User: How does this starting design, an 82-residue minibinder, sit on its target, a PH domain-containing protein from Cyanobacteriota?

Starting design: SLEELERRYDDLMDVMVFLVSAIYDVEAEMERDPTEELEERKRELVEEYKEVKRELVEVRRMIRRVFREMRRRGGGRSKRSR

Target: MPTNEERYRKWVNHVRNRIAEEPRQKAWVIEKECWKLIDLAIDPICSDEKVKRMLTLILDDSDMQLLEELSPFDEGDISQASLLVRKVKTRLISDLQG

The two are predicted to dock like this:
Amino acid sequence: MPTNEERYRKWVNHVRNRIAEEPRQKAWVIEKECWKLIDLAIDPICSDEKVKRMLTLILDDSDMQLLEELSPFDEGDISQASLLVRKVKTRLISDLQG
Amino acid sequence: SLEELERRYDDLMDVMVFLVSAIYDVEAEMERDPTEELEERKRELVEEYKEVKRELVEVRRMIRRVFREMRRRGGGRSKRSR
């Protein structure tokens, strides 16, 4: 069973491969892959617990509490989800360089 | 097919990310010029976003169902799965 760190590194490599497939769309690929990750974590029926655990490497306890409270169908939650996506994106961009 | 569902999911994610960006742009403009036209535009974008999210949830449920079926048939237990 992969550790949270191993799962995160696999995800970064996945994003790196997706960028290589569409190198002129790097910023769009990054944004989309970060949203995919958050979307998997907040699925109202089958949230991905492995993704949530991996996200603890990036998000602090208050961010994780917010993630648990988000609804994919509530307009007020779009702004809050975007803040979490920005944190994930910032960490991903840093790790793509290294 | 799984390939069609995964393509649909990826396409829906493109639409969702575009809608989030469009909502942000309208919100930024509303801070400078709060008009009823911009509020109506935001409401329209939010409704489109909600529709896309409903489809994403449904497509993901279909993908999970396909994987469940593949494991049940492919793992029909002549040998232990990993």

Advisor: It lays two helices against the target. The first covers target Trp28, Trp35 and nearby basic residues. The second runs from target Glu75 and Phe73, past the acidic Asp39 and Asp43, to Ile45 and Cys46. All structures and effects of edits here are computed predictions, not measurements.

User: Binder Asp10 forms salt bridges with target Arg18, Lys32 and Lys36. What does glutamine in place of Asp10 do?

Advisor: It scores below the start. Gln10 only hydrogen-bonds to target Lys36, suggesting that this basic patch prefers a negative charge.

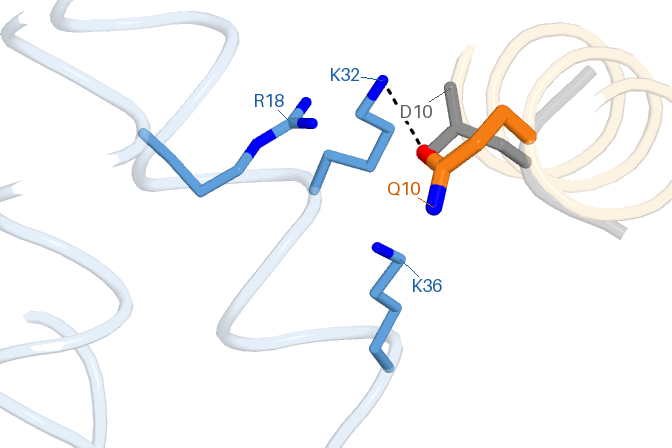
Glutamine (orange) in place of Asp10 (gray), with target Arg18, Lys32 and Lys36 (blue). In every panel, a dashed line is a polar contact in that particular model; the text counts only contacts that most of the models share.

User: What about arginine in place of Tyr9, glutamate in place of Asp10 and tyrosine in place of Val17? Beside Asp10's bridges, Tyr9 touches target Lys36 and Asp39, and Val17 target Trp28, Glu31 and Trp35.

Advisor: A large predicted loss. No reliable pose emerges, so contacts cannot explain it, though tyrosine may crowd the target's tryptophans.

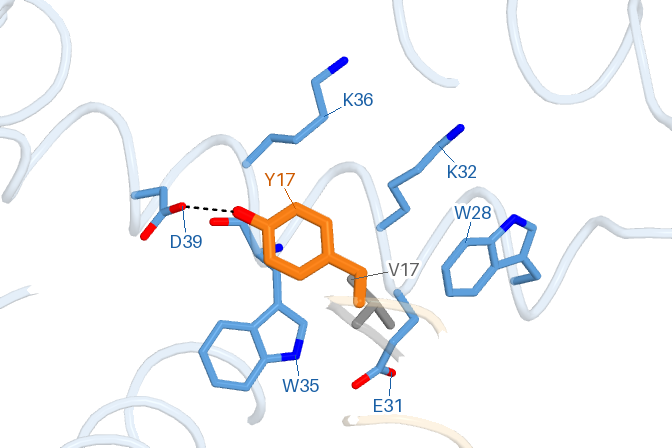
Tyrosine in place of Val17, with target Trp28, Glu31 and Trp35.

User: And alanine in place of Val20, which touches target Trp35 and Ile78, with methionine in place of Arg54, which touches target Phe73?

Advisor: The pair scores above the start and becomes the running best. Ala20 keeps target Trp35 and Met54 keeps target Phe73. Binder Ile23 and Val46 now reach target Ile78, and binder Glu27 hydrogen-bonds to target Ser79. Alanine may let the helices settle closer, but neither edit is tested alone.

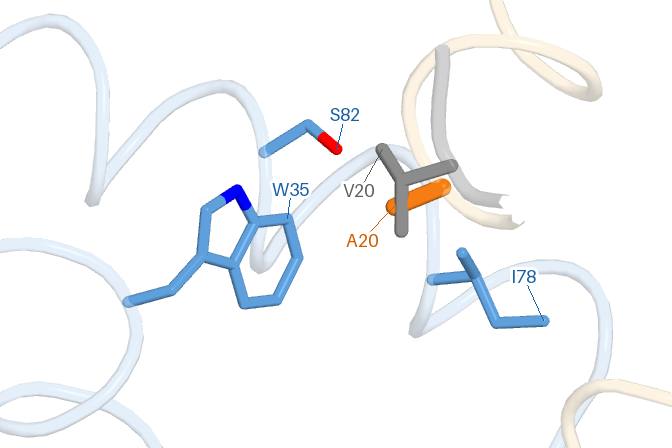
Alanine in place of Val20, with target Trp35, Ile78 and Ser82.

User: Binder Val46 touches target Glu75 and Ile78, while binder Lys53 bridges to target Asp39 and lies against Pro72 and Phe73. What about phenylalanine in place of Val46 and methionine in place of Lys53?

Advisor: Together they are expected to reduce affinity. Phe46 adds target Phe73 and Asp74, but Met53 loses the salt bridge, which may outweigh the extra packing.

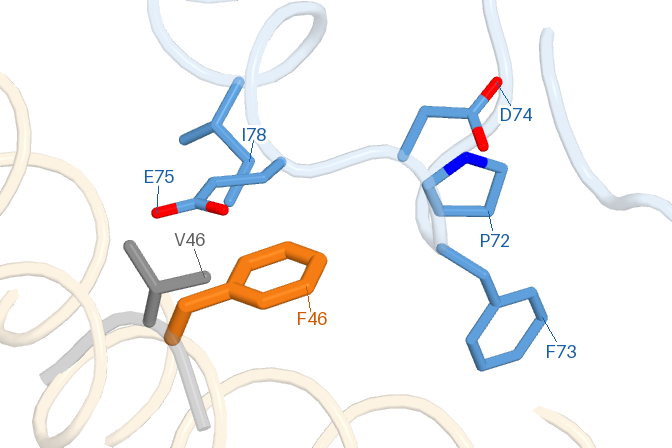
Phenylalanine in place of Val46, with target Phe73, Asp74, Glu75 and Ile78.

User: How about isoleucine in place of Met16, glutamine in place of Arg60 and leucine in place of Arg61? Met16 touches target Trp35, Arg60 bridges to target Asp39 and Asp43, and Arg61 grazes target Ile45.

Advisor: The predicted gain is large, and all three carry forward. Ile16 has no steady contact, Gln60 meets target Cys46, and Leu61 covers target Ile45 and Cys46. Nonpolar packing on this loop may more than repay the lost bridges, though the credit cannot be divided.

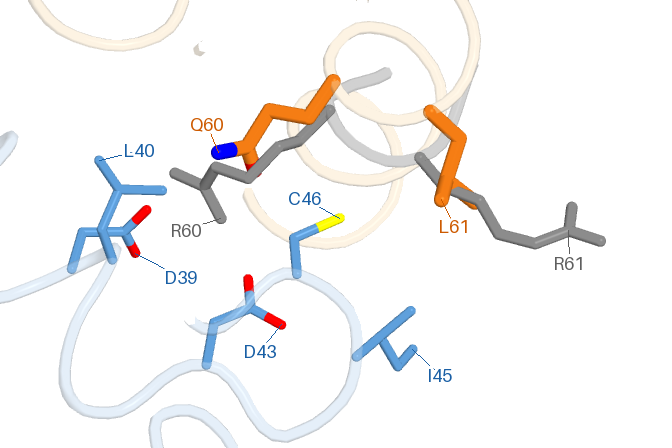
Glutamine in place of Arg60 and leucine in place of Arg61, with target Asp39, Asp43, Ile45 and Cys46.

User: What follows from proline in place of Asp10, at the target's basic patch, and valine in place of Leu61, on that loop?

Advisor: This trial scores far below the running best, with no dependable placement. Proline removes the charge and probably disrupts the first helix; valine may also contribute.

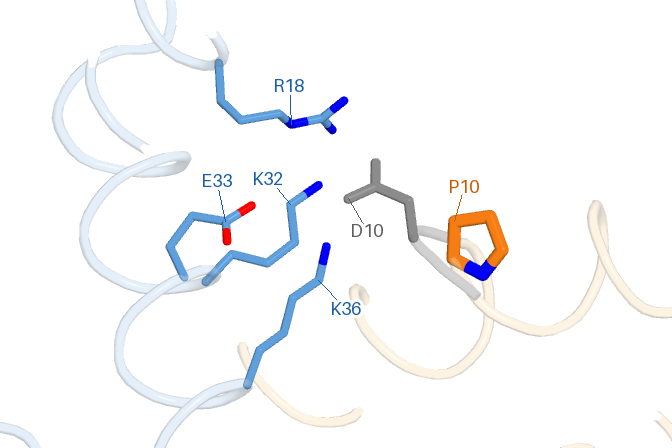
Proline in place of Asp10, with target Arg18, Lys32 and Lys36.

User: And asparagine in place of Val46, which now rests on target Glu75?

Advisor: A predicted loss. Asn46 hydrogen-bonds to the backbone of target Ile78, but binder Lys42 loses its bridge to target Glu75. The site seems to prefer nonpolar packing.

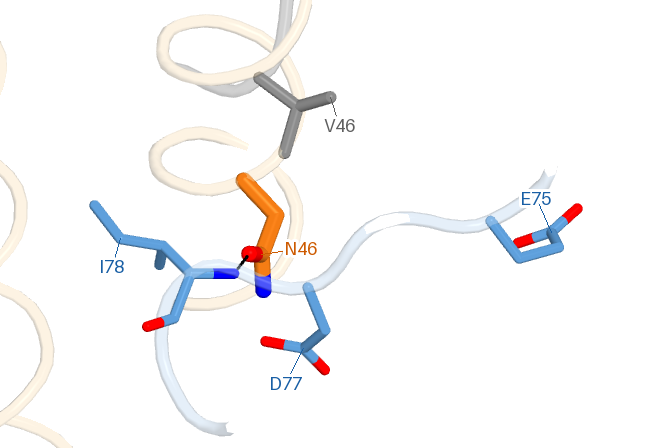
Asparagine in place of Val46, with target Glu75, Asp77 and Ile78.

User: Binder Ala20 sits against target Trp35. What about asparagine in place of Ala20?

Advisor: It is expected to reduce affinity sharply. Asn20 still touches that tryptophan, so the contacts offer no explanation. A larger, polar group may be costly to bury here.

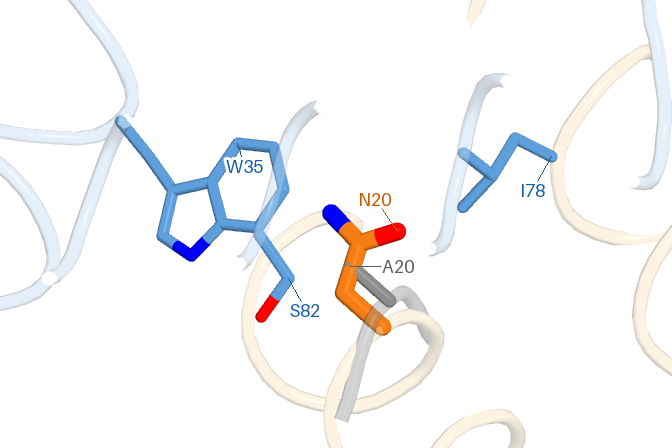
Asparagine in place of Ala20, with target Trp35, Ile78 and Ser82.

User: In the binder's tail, what about aspartate in place of Lys79 and glutamine in place of Arg80? Neither old residue has a steady partner.

Advisor: The prediction is about level, and the edits are not kept. Neither new residue finds a steady partner, which probably explains the indifference.

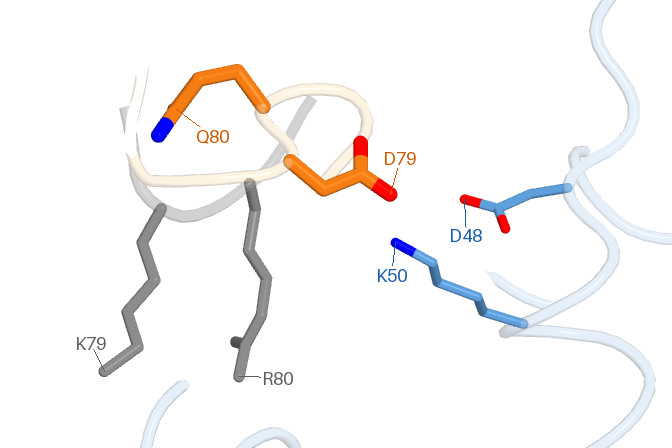
Aspartate in place of Lys79 and glutamine in place of Arg80, near target Asp48 and Lys50, with the old binder laid onto the new pose.

User: And glutamate in place of Gln60, glycine in place of Leu61 and tyrosine in place of Arg82? Gln60 and Leu61 cover the target's Cys46 loop, and Arg82 brushes target Lys36.

Advisor: That brings a large predicted loss. Tyr82 reaches target Lys10, Trp11 and His14, but Gly61 loses the loop and Glu60 sits near target Asp39 and Asp43. Charge repulsion and lost packing are both plausible causes.

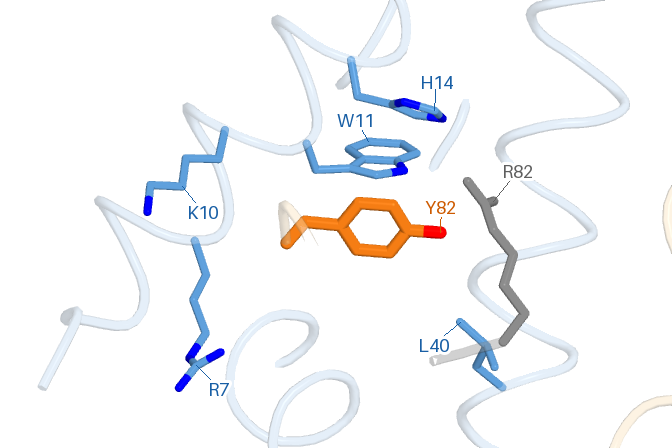
Tyrosine in place of Arg82, near target Lys10, Trp11 and His14, with the old binder laid onto the new pose.

User: What about isoleucine in place of Glu27, which hydrogen-bonds to target Ser79, and glutamate in place of Lys53, which now bridges to target Asp39 and Asp43?

Advisor: They score below the running best. Ile27 only grazes the serine, and Glu53 faces both aspartates, probably turning attraction into repulsion.

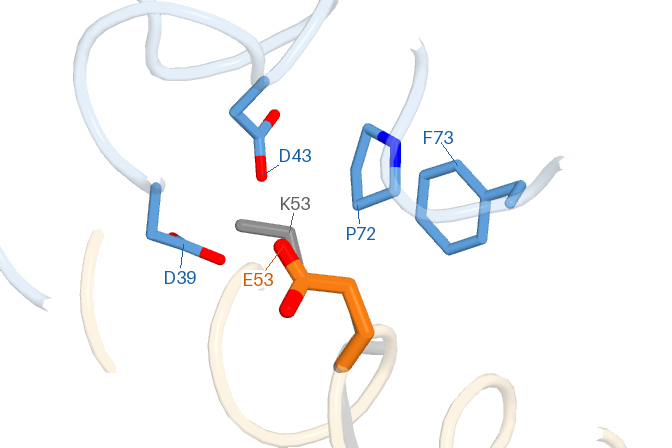
Glutamate in place of Lys53, with target Asp39, Asp43, Pro72 and Phe73.

User: Suppose leucine in place of Met13, which touches target Lys32, Trp35 and Lys36, comes with asparagine in place of Glu27, the partner of target Ser79?

Advisor: Predicted affinity falls steeply. Asn27 keeps the hydrogen bond, but Leu13 misses target Trp35, and binder Asp10 loses its bridge to target Lys36. Branched leucine may lack methionine's reach, though the edits are not separated.

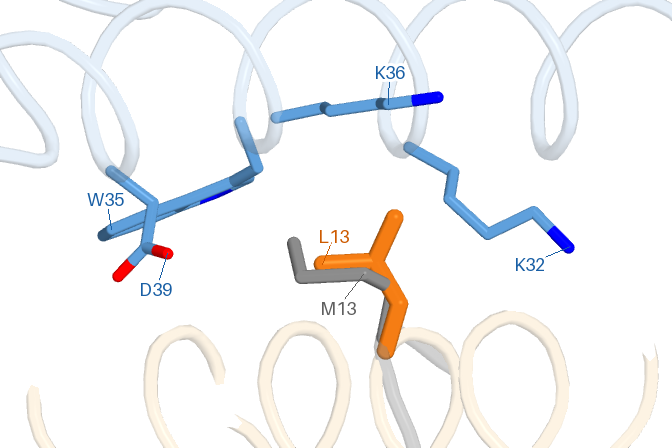
Leucine in place of Met13, with target Lys32, Trp35 and Lys36.

User: What of proline in place of Ile23, isoleucine in place of Lys50 and glutamate in place of Gln60? The old residues touch target Ile78, Phe73 and Cys46, respectively.

Advisor: The trial scores far below the running best, and its pose is too uncertain to read. Proline may kink the helix, and glutamate may repel the target's aspartates.

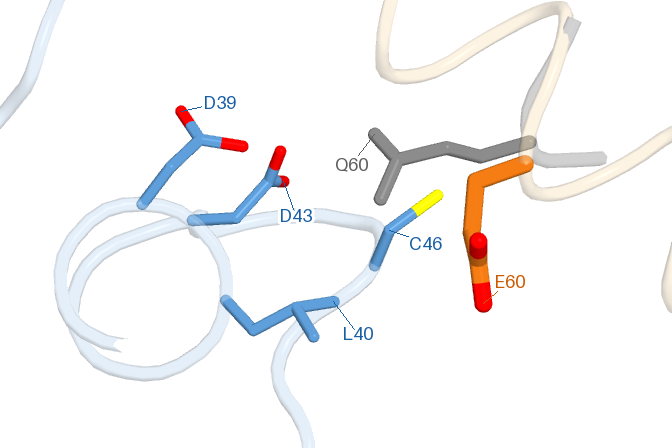
Glutamate in place of Gln60, laid onto the earlier pose, with target Asp39, Asp43 and Cys46.

User: And phenylalanine in place of Tyr9, arginine in place of Met13 and isoleucine in place of Arg80? Tyr9 touches target Lys36, Met13 lies among target Lys32, Trp35 and Lys36, and Arg80 has no steady partner.

Advisor: A large loss is predicted, without a trustworthy pose. Arginine's positive charge between the target's lysines is a possible cause.

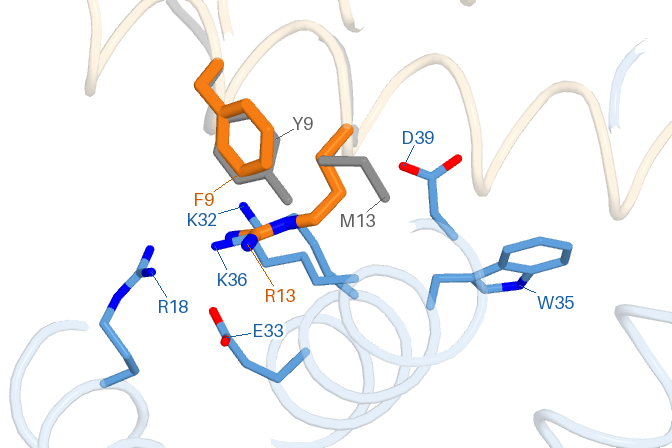
Arginine in place of Met13 and phenylalanine in place of Tyr9, laid onto the earlier pose, with target Lys32, Trp35 and Lys36.

User: What about histidine in place of Ser21, which makes no steady contact?

Advisor: It scores about even with the running best and is not kept. His21 touches and hydrogen-bonds to target Glu31, perhaps merely replacing bonds to water.

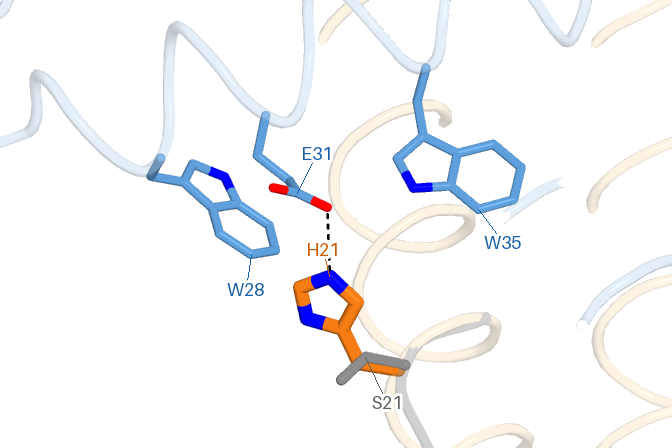
Histidine in place of Ser21, with target Trp28, Glu31 and Trp35.

User: Binder Val46 still rests on target Glu75. What does phenylalanine in place of Val46 do alone?

Advisor: It is expected to enhance affinity and joins the running best. The ring spans target Phe73, Asp74, Glu75 and Ile78, apparently filling space valine cannot, and binder Tyr24 gains target Leu83. This points to methionine in place of Lys53 as the liability in the earlier pairing.

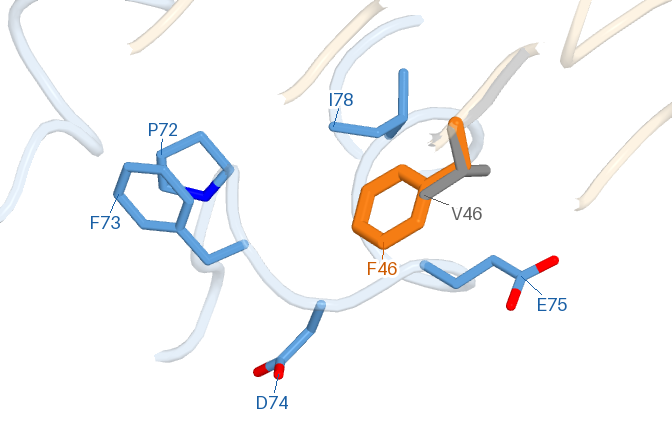
Phenylalanine in place of Val46, with target Phe73, Asp74, Glu75 and Ile78.

User: And tyrosine in place of Arg43, which skims target Glu75?

Advisor: The prediction hardly moves, so the running best stands. Tyr43 makes the same glancing contact, suggesting a peripheral position.

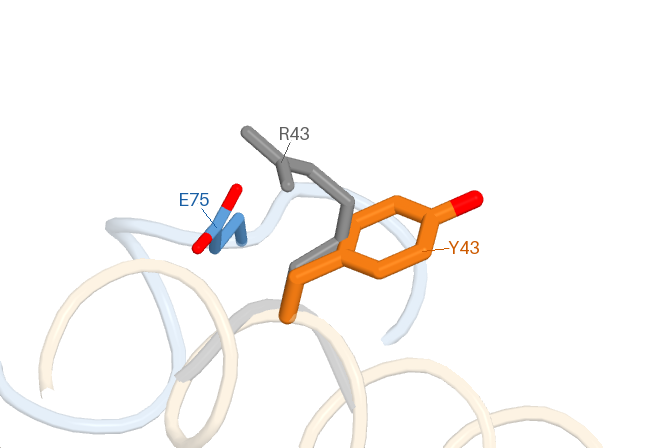
Tyrosine in place of Arg43, with target Glu75.

User: What about isoleucine in place of Lys53, which pairs with target Asp39 and Asp43 and lies along Pro72 and Phe73?

Advisor: It scores far below the running best. Ile53 keeps the packing but loses both bridges, and binder Tyr24 loses contacts too. Like the other replacements here, this suggests that the positive charge matters.

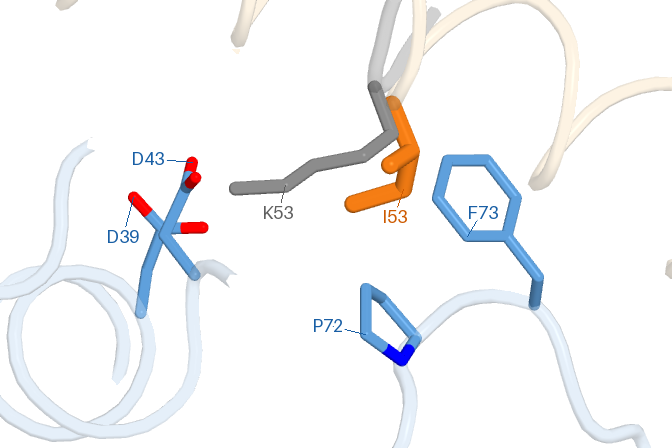
Isoleucine in place of Lys53, with target Asp39, Asp43, Pro72 and Phe73.

User: And asparagine in place of Glu27, glutamine in place of Tyr49 and phenylalanine in place of Met54? Glu27 bonds to target Ser79, Tyr49 touches target Pro72 and Ile78, and Met54 touches target Phe73.

Advisor: These are expected to reduce affinity greatly. Asn27 and Phe54 keep their partners, but Gln49 loses target Pro72, and binder Tyr24 loses target Ser79 and Leu83. The missing ring at 49 may matter, though both trials containing Asn27 fare badly.

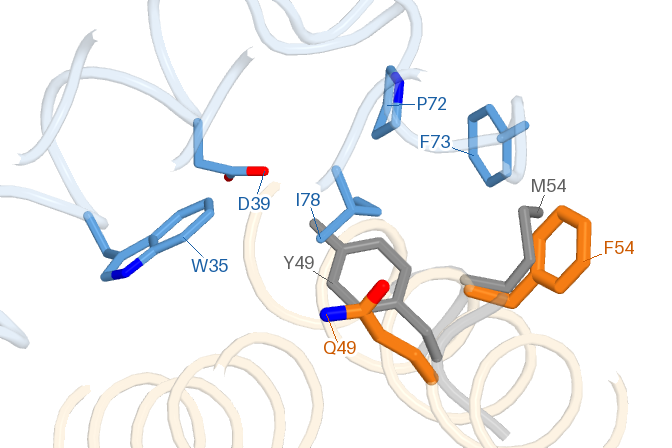
Glutamine in place of Tyr49 and phenylalanine in place of Met54, with target Pro72, Phe73 and Ile78.

User: Which design is best overall?

Advisor: The binder carrying Ile16, Ala20, Phe46, Met54, Gln60 and Leu61 scores far above the start, with a confidently predicted interface.

Its sequence: SLEELERRYDDLMDVIVFLASAIYDVEAEMERDPTEELEERKRELFEEYKEVKMELVEVQLMIRRVFREMRRRGGGRSKRSR

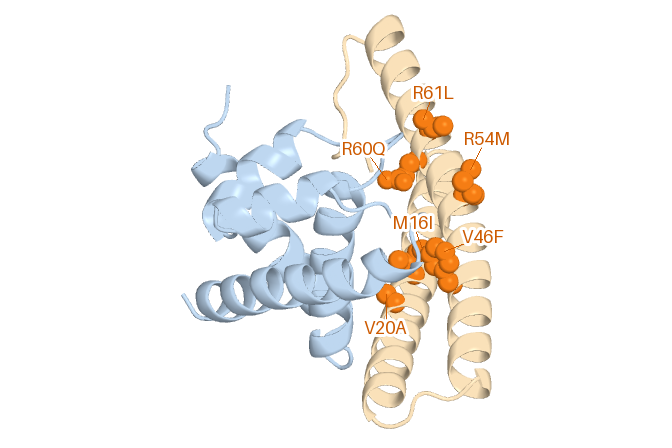
The final complex, with the target pale blue, the binder pale orange and changed side chains as orange spheres.

User: What does this target want from a binder?

Advisor: On the first helix, the predictions favor Asp10 facing target Arg18, Lys32 and Lys36. They also favor nonpolar binder residues around target Trp35: flexible Met13, compact Val17 and small Ala20. Binder Tyr24 and Glu27 add hydrogen bonds to target Arg86 and Ser79.

On the second helix, they favor an aromatic ring at 46 against target Phe73 and Ile78, and a positive Lys53 between target Asp39 and Asp43, both supported by single edits. Binder Tyr49 on target Pro72, and neutral Gln60 and hydrophobic Leu61 on the target's Cys46 loop, have support only from combined edits.

The predictions disfavor removing the charge at binder position 10 or 53, and asparagine at 20 or 46. Less directly, they argue against acids at 53 or 60 and proline within the first helix. The edits at 21 and 43, and the paired edits at 79 and 80, make little predicted difference.